# A nanobody against a Bacillales DUF3906 family protein

Target, a DUF3906 family protein from Bacillales (possibly one domain of it): MSKQEELFLYRVQVKEETKGTMYIVVLAPSDEKAFAFAEQELERHMIVTPKVKEWLLLEKRRVHSGSGYVIDPTETE

Starting nanobody (VHH), numbered sequentially rather than by an antibody scheme: QVQLQESGGGSVQAGGSLKLSCAASGRLSRNYAMGWFRQAPGQDREFVATILWSGTRFYADSVKGRFTISRDNAKNTGYLQMNSLKPEDTAVYYCAAHPWSADDDSTEDDYWGQGTQVTVSS

Predicted complex (target, then binder):
């Protein structure tokens, strides 16, 4: 067993009742953790408790030097 | 220890529907999410959907609008309604129960089912 957990870069879409559509990027070792982290990040972001019906996993990417996402607010996925 | 048992897999024609069930043999704490993952031959396991105790749902973009996840907390059972099935949905579907926490210091275990085959013919 080598050592470090493999991490992935996740992009998640959420439609919050008040703020509308938001995109959350997190690093996580698994899909399940990514969703938990994304929920936590949204809760930290909002002054009030978020009201969300559904979340979408848009993309998952292995982390390397140079990994990243372009976030273009004028485009949709 | 909790064991998960999937049922409801099988073969259907494209456009058809199937409903998968996942029964847990023991009590899951309320911080467990129940989810479904799938794996086709030669591919990595792929997230399909997860539902929290609260009913909050997470879907992969590829199944949004076609699949509906639900759970019956009283029966410790999760469900995946799969509509408008396509040949690309062919895979072994695994039920999973995972602690819903950002805390990496959790001592709670992940649980996985044995898998159930879903085959969609064109």

The site combined a helical face of the target, from Asp31 to Gln40, with a strand from Glu54 to Leu58. The binder's CDR2 paired with that strand through backbone hydrogen bonds from Arg57 and Tyr59, extended by framework Asp61. Binder Phe47 and Phe58 rested on the target's Phe35, while CDR3 lay across the helix. All structures and outcomes here are model predictions, plausible but untested by experiment.

## Round 1: W100I and D104Q

With W100I and D104Q in CDR3, the design came out behind the starting nanobody in the prediction. Trp100 had packed on the target's Phe35 and Ala36 and hydrogen-bonded to Glu39, while Asp104 only grazed target Lys33. The variant could not be placed reliably, so the contacts did not show which mutation mattered. Neither was kept.

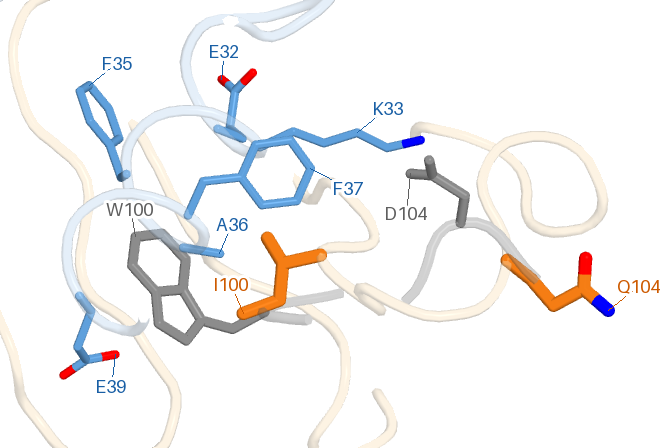
W100I and D104Q by target Glu32, Lys33, Phe35, Ala36, Phe37 and Glu39, with old side chains gray, new ones orange and target residues blue. Throughout, dashed lines are the polar contacts of just the one model drawn; the description keeps to bonds found in a majority of the models.

## Round 2: R57L

R57L in CDR2 made the modelled interaction stronger and became the current lead. Arg57 had offered only backbone pairing with target Trp55. Leucine kept this, added a backbone hydrogen bond to target Lys53 and packed on Glu54, which binder Lys64 now also touched. A nonpolar side chain probably suited the carbon stem of that glutamate.

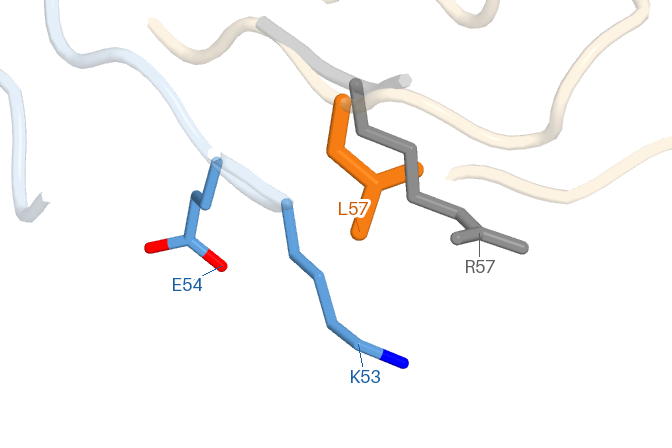
R57L beside target Lys53 and Glu54.

## Round 3: L52F and Y59H

Combining L52F and Y59H in CDR2 left the design far behind in the prediction. Leu52 had scarcely reached target Glu39, whereas Tyr59 had packed on Glu54 and paired with the target backbone at Trp55 and Leu57. No dependable pose emerged to separate added bulk at 52 from a smaller ring at 59, and both were dropped.

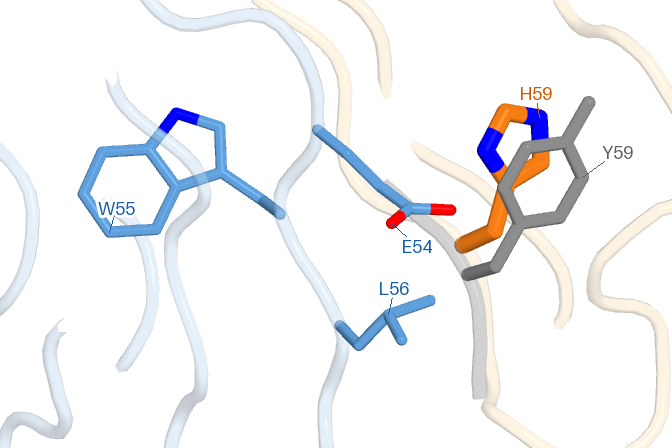
Y59H beside target Glu54, Trp55 and Leu56.

## Round 4: L52K and H98R

The modelled interaction became much stronger with L52K in CDR2 and H98R in CDR3. Lys52 turned a marginal contact with target Glu39 into a salt bridge. Arg98 kept the histidine's packing on target Glu32 and replaced its hydrogen bond with a salt bridge, although binder Phe37 lost touch with that glutamate. Matching the acidic helix with positive charges probably explained the gain, and the pair entered the current lead.

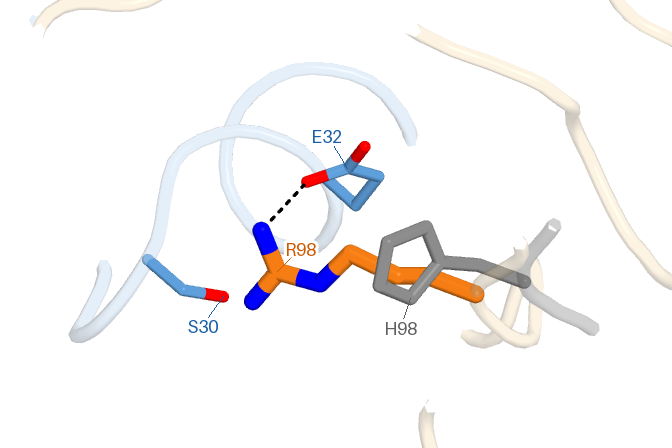
H98R beside target Ser30 and Glu32.

## Round 5: A102V

A102V in CDR3 finished about level with the current lead in the prediction. Alanine had packed on target Phe37, and valine reached Ala36 as well. The extra nonpolar contact brought no evident benefit, so alanine stayed.

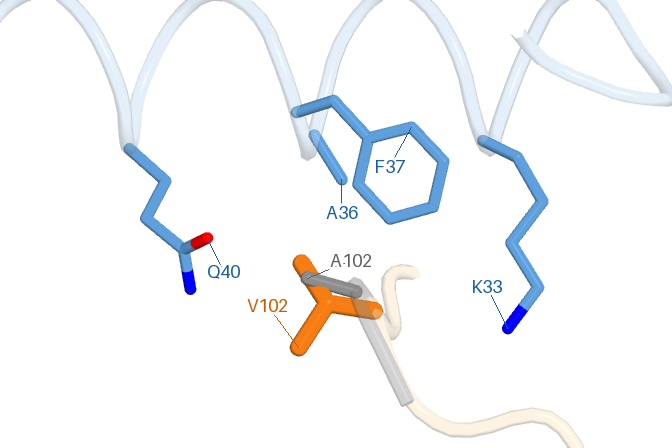
A102V among target Lys33, Ala36, Phe37 and Gln40.

## Round 6: F58Y and A102P

Together, F58Y and A102P weakened the modelled interaction. Tyr58 retained packing on target Phe35 and Trp55 and gained packing and a hydrogen bond with Glu39. Pro102 added Ala36 and Gln40 to the Phe37 contact and made a backbone hydrogen bond to Lys33. These gains did not explain the loss, though binder Asp104 now sat near target Glu5, where like charges may have repelled. The pair was discarded.

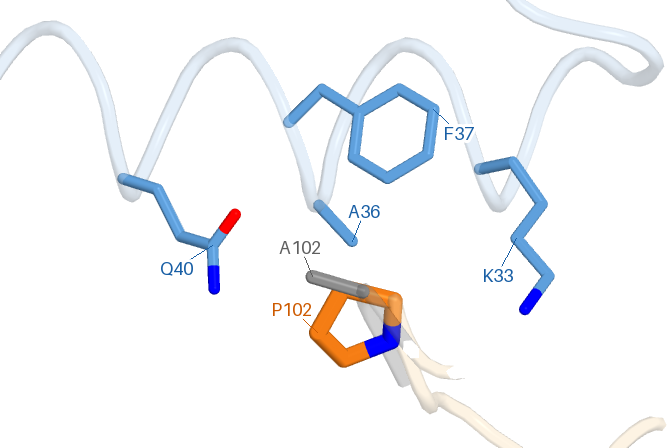
A102P among target Lys33, Ala36, Phe37 and Gln40.

## Round 7: Y59N and W100V

The variant carrying Y59N and W100V came out behind in the prediction and was set aside. Asn59 preserved the strand pairing but swapped packing on target Glu54 for a hydrogen bond, and binder Lys64 lost its packing there. Val100 touched target Glu32 and Ala36 but gave up tryptophan's contacts with Phe35 and Glu39. Reduced packing at either position could have been responsible, despite new contacts from binder Thr50 to target Phe35 and binder Ala102 to target Gln40.

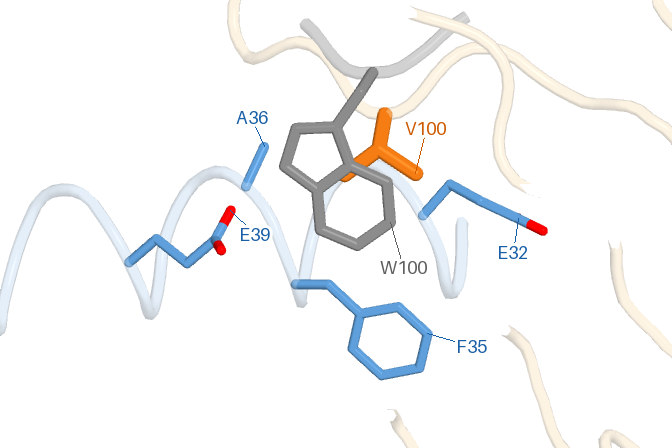
W100V beside target Glu32, Phe35, Ala36 and Glu39.

## Round 8: G55Y

G55Y in CDR2 left the modelled interaction essentially unchanged. Glycine had only brushed target Lys53, and tyrosine found no steady partner, suggesting a position outside the working interface. Glycine was retained.

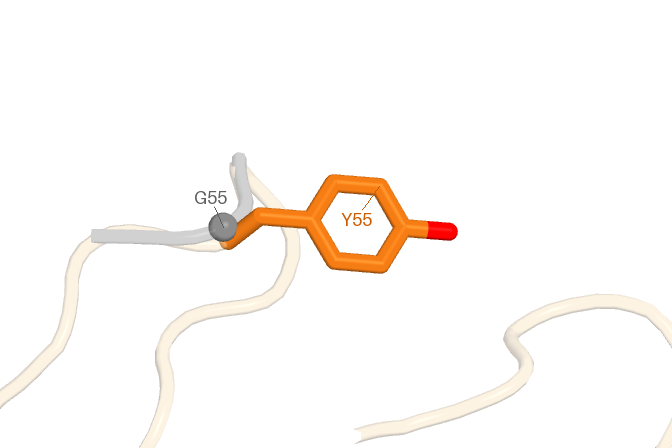
G55Y, with no target residue close enough to be drawn.

## Round 9: F58I

F58I put the design far behind in the prediction and was rejected. The binder's Phe58 had packed against the target's Phe35 and Trp55, linking helix and strand. Isoleucine gave no trustworthy pose, which suggested that hydrophobicity alone could not replace a flat ring between these aromatics.

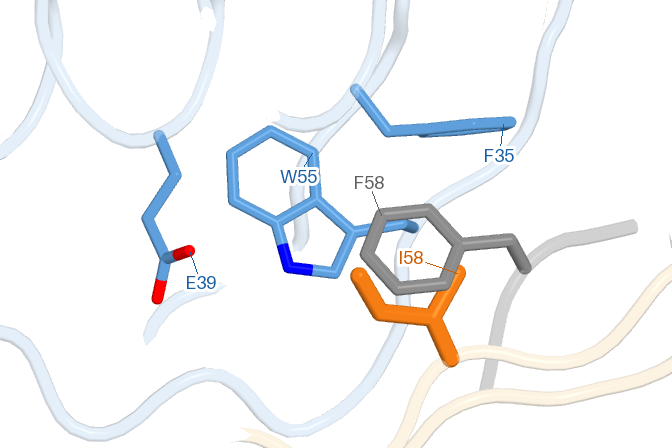
F58I beside target Phe35, Glu39 and Trp55.

## Round 10: K52R and S101Q

With K52R and S101Q, the modelled interaction got weaker. Arg52 maintained the salt bridge to target Glu39, but Gln101 lost serine's backbone hydrogen bond to Lys33 and only skimmed Lys33 and Ala36. That lost bond was a plausible cause, though neither mutation was tested alone. The current lead stood.

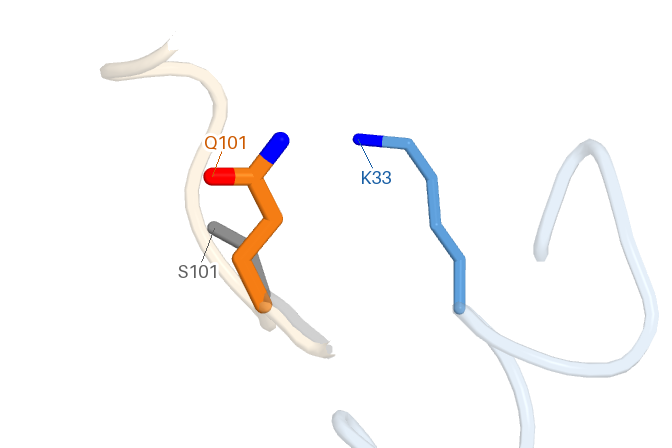
S101Q beside target Lys33.

## Round 11: K52I

On its own, K52I came out behind in the prediction. The salt bridge to target Glu39 gave way to a faint contact, much like that of the original leucine. This isolated a contribution from Lys52, most likely through its charge, and lysine stayed.

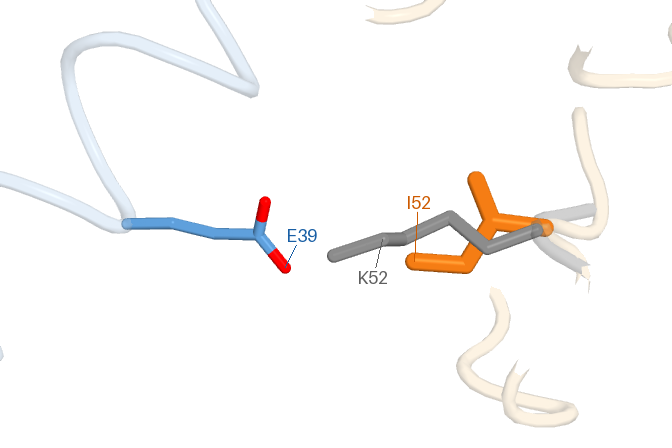
K52I beside target Glu39.

## Round 12: F58S

A much weaker modelled interaction followed F58S, which was not kept. Small, polar serine offered little to replace the ring's packing on target Phe35 and Trp55, and the model could not settle on a pose.

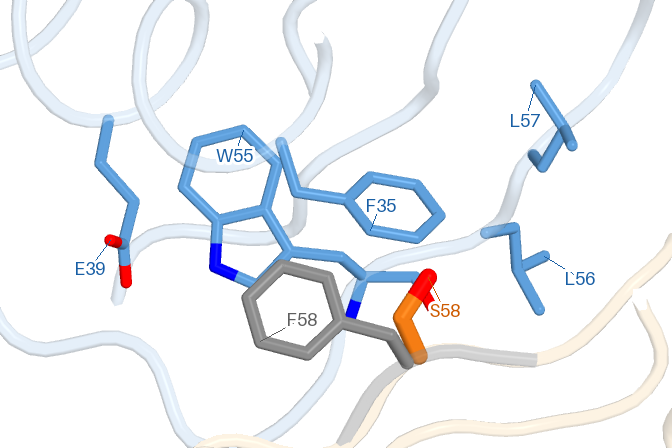
F58S laid onto the earlier design's pose, near target Phe35, Glu39, Trp55, Leu56 and Leu57.

## Round 13: F58V

F58V fell far behind the current lead in the prediction, again without a reliable pose. Like isoleucine, valine is nonpolar and branched, and probably could not cover target Phe35 and Trp55 as a ring did. Phe58 remained.

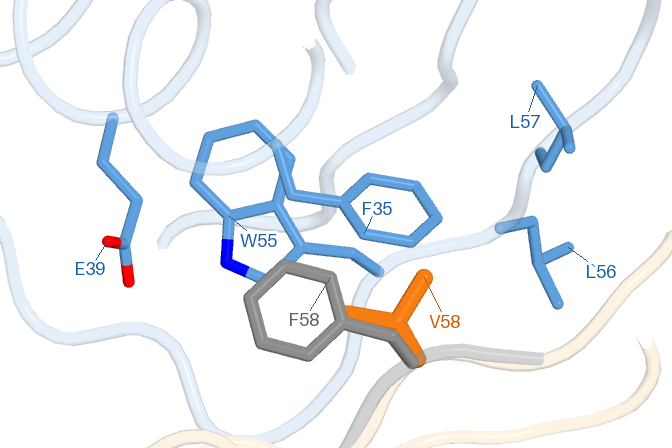
F58V laid onto the earlier design's pose, near target Phe35, Glu39, Trp55, Leu56 and Leu57.

## Round 14: L57S

L57S weakened the modelled interaction. Serine kept the backbone hydrogen bonds to target Lys53 and Trp55, but neither it nor binder Lys64 packed on Glu54 any longer. Leucine therefore seemed to contribute through its side chain as well as its backbone, and it was retained.

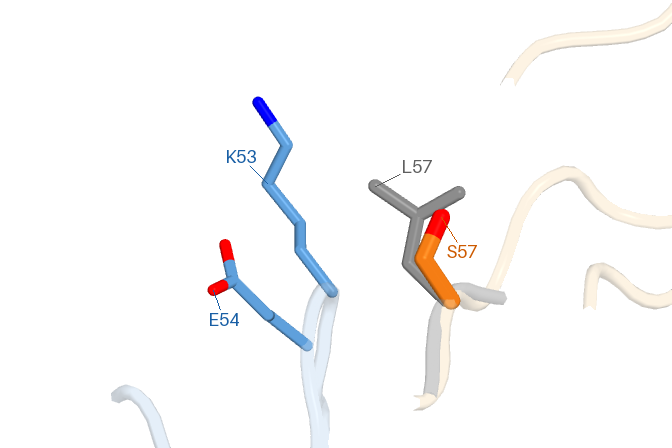
L57S beside target Lys53 and Glu54.

## Round 15: W100I

W100I alone came out ahead in the prediction and joined the current lead. Isoleucine lost tryptophan's packing and hydrogen bond with target Glu39 but still packed on Glu32, Phe35 and Ala36. It may have fitted the helix more economically while reaching Phe35, which valine had missed. The round 1 result could thus have reflected either D104Q or the different background, which lacked Lys52, Leu57 and Arg98.

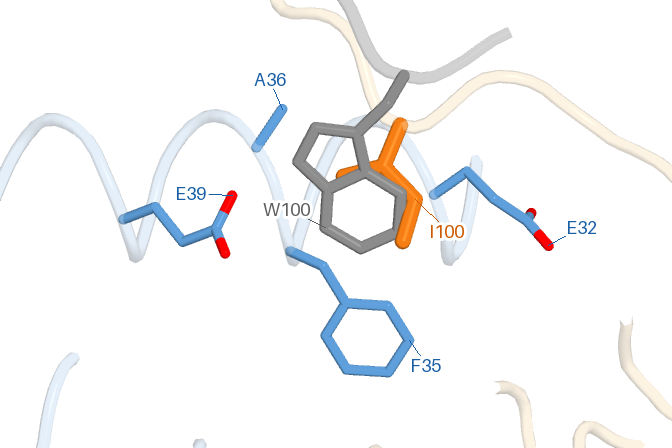
W100I beside target Glu32, Phe35, Ala36 and Glu39.

## Round 16: L57N and D103Y

Pairing L57N with D103Y made the modelled interaction much weaker. Leu57 had paired with the target strand and packed on Glu54, and Asp103 had made a backbone hydrogen bond to target Lys33. No credible pose remained. A polar residue at 57 may have hurt, as serine had, but the tyrosine's share was unknown. Both were dropped.

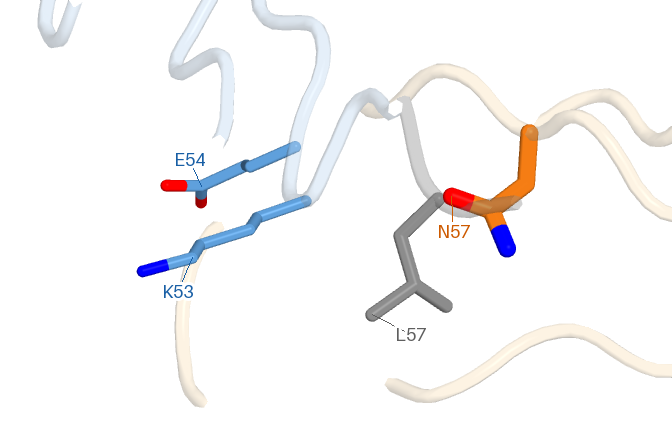
L57N beside target Lys53 and Glu54.

## Round 17: R98H and A102G

R98H with A102G came out behind in the prediction and was not adopted. His98 packed on target Glu32 without a salt bridge. Gly102 lost the backbone hydrogen bond to Lys33 and the packing on Phe37 and Gln40 that alanine made in the current lead. Binder Ile100 also lost its Glu32 contact and Ser101 its bond to Lys33, suggesting that the missing charge, the more flexible glycine or both had loosened CDR3.

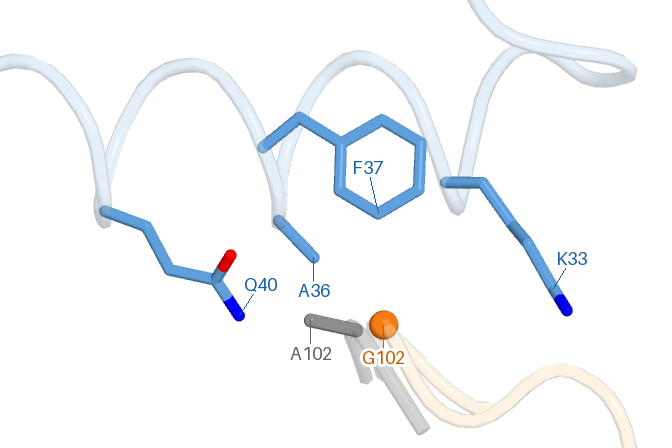
A102G among target Lys33, Ala36, Phe37 and Gln40.

## Round 18: R98K

After R98K, the modelled interaction was about as strong as before. Lysine reproduced arginine's packing and salt bridge with target Glu32, although binder Phe47 lost contact with Asp31. Either long, positive side chain appeared to serve, and arginine stayed.

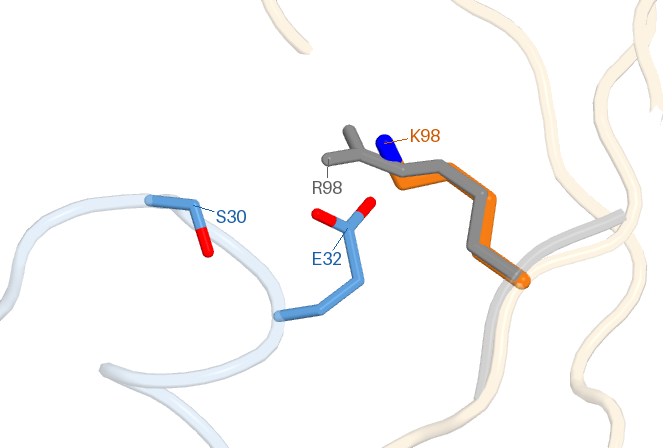
R98K beside target Ser30 and Glu32.

## Round 19: L57D

L57D landed far behind in the prediction and was rejected, with no pose the model could support. Aspartate removed leucine's nonpolar surface and would have set a negative charge beside target Glu54, probably adding repulsion to lost packing.

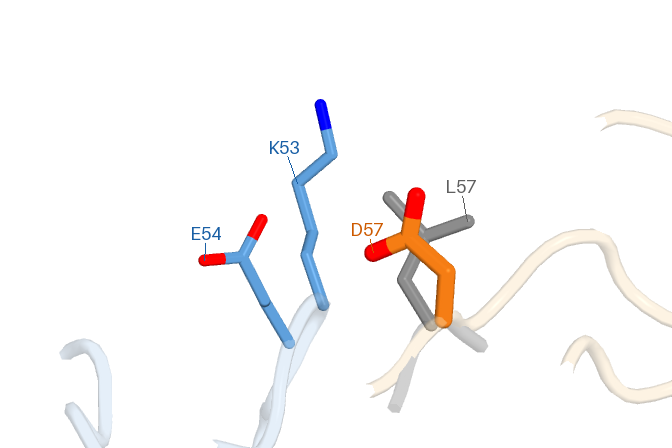
L57D laid onto the earlier design's pose, near target Lys53 and Glu54.

## The resulting design

The best design overall carried L52K, R57L, H98R and W100I and came out far ahead of the start in the prediction. Its confidently modelled interface also included framework salt bridges from binder Asp44 to target Arg62 and from binder Lys64 to target Glu54.

Final sequence: QVQLQESGGGSVQAGGSLKLSCAASGRLSRNYAMGWFRQAPGQDREFVATIKWSGTLFYADSVKGRFTISRDNAKNTGYLQMNSLKPEDTAVYYCAARPISADDDSTEDDYWGQGTQVTVSS

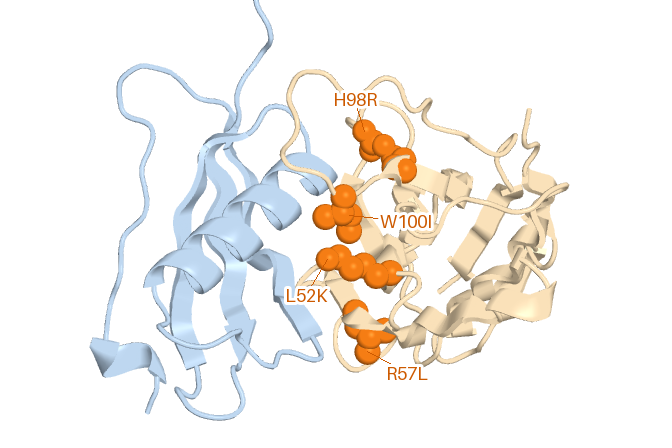
The whole final complex, with the target pale blue, the binder pale orange and side chains that differ from the start as orange spheres.

## What the target wants from a binder

Along the target's strand, the predictions favored backbone pairing through binder positions 57, 59 and 61, with nonpolar leucine at 57 packing on Glu54. Phenylalanine at 58, against target Phe35 and Trp55, looked essential among the residues tried singly. Tyrosine was preferred at 59, although its replacements were only tested in pairs.

On the helix, the predictions favored lysine at 52 for target Glu39, arginine or lysine at 98 for Glu32, and isoleucine at 100 over Phe35 and Ala36. The leading design also kept backbone hydrogen bonds from positions 101 to 103 to target Lys33, with alanine at 102 on Phe37.

The predictions argued against small or branched aliphatic residues at 58, small polar or acidic ones at 57, and loss of the charge at 52. Extra bulk at 55 or 102 brought no predicted gain.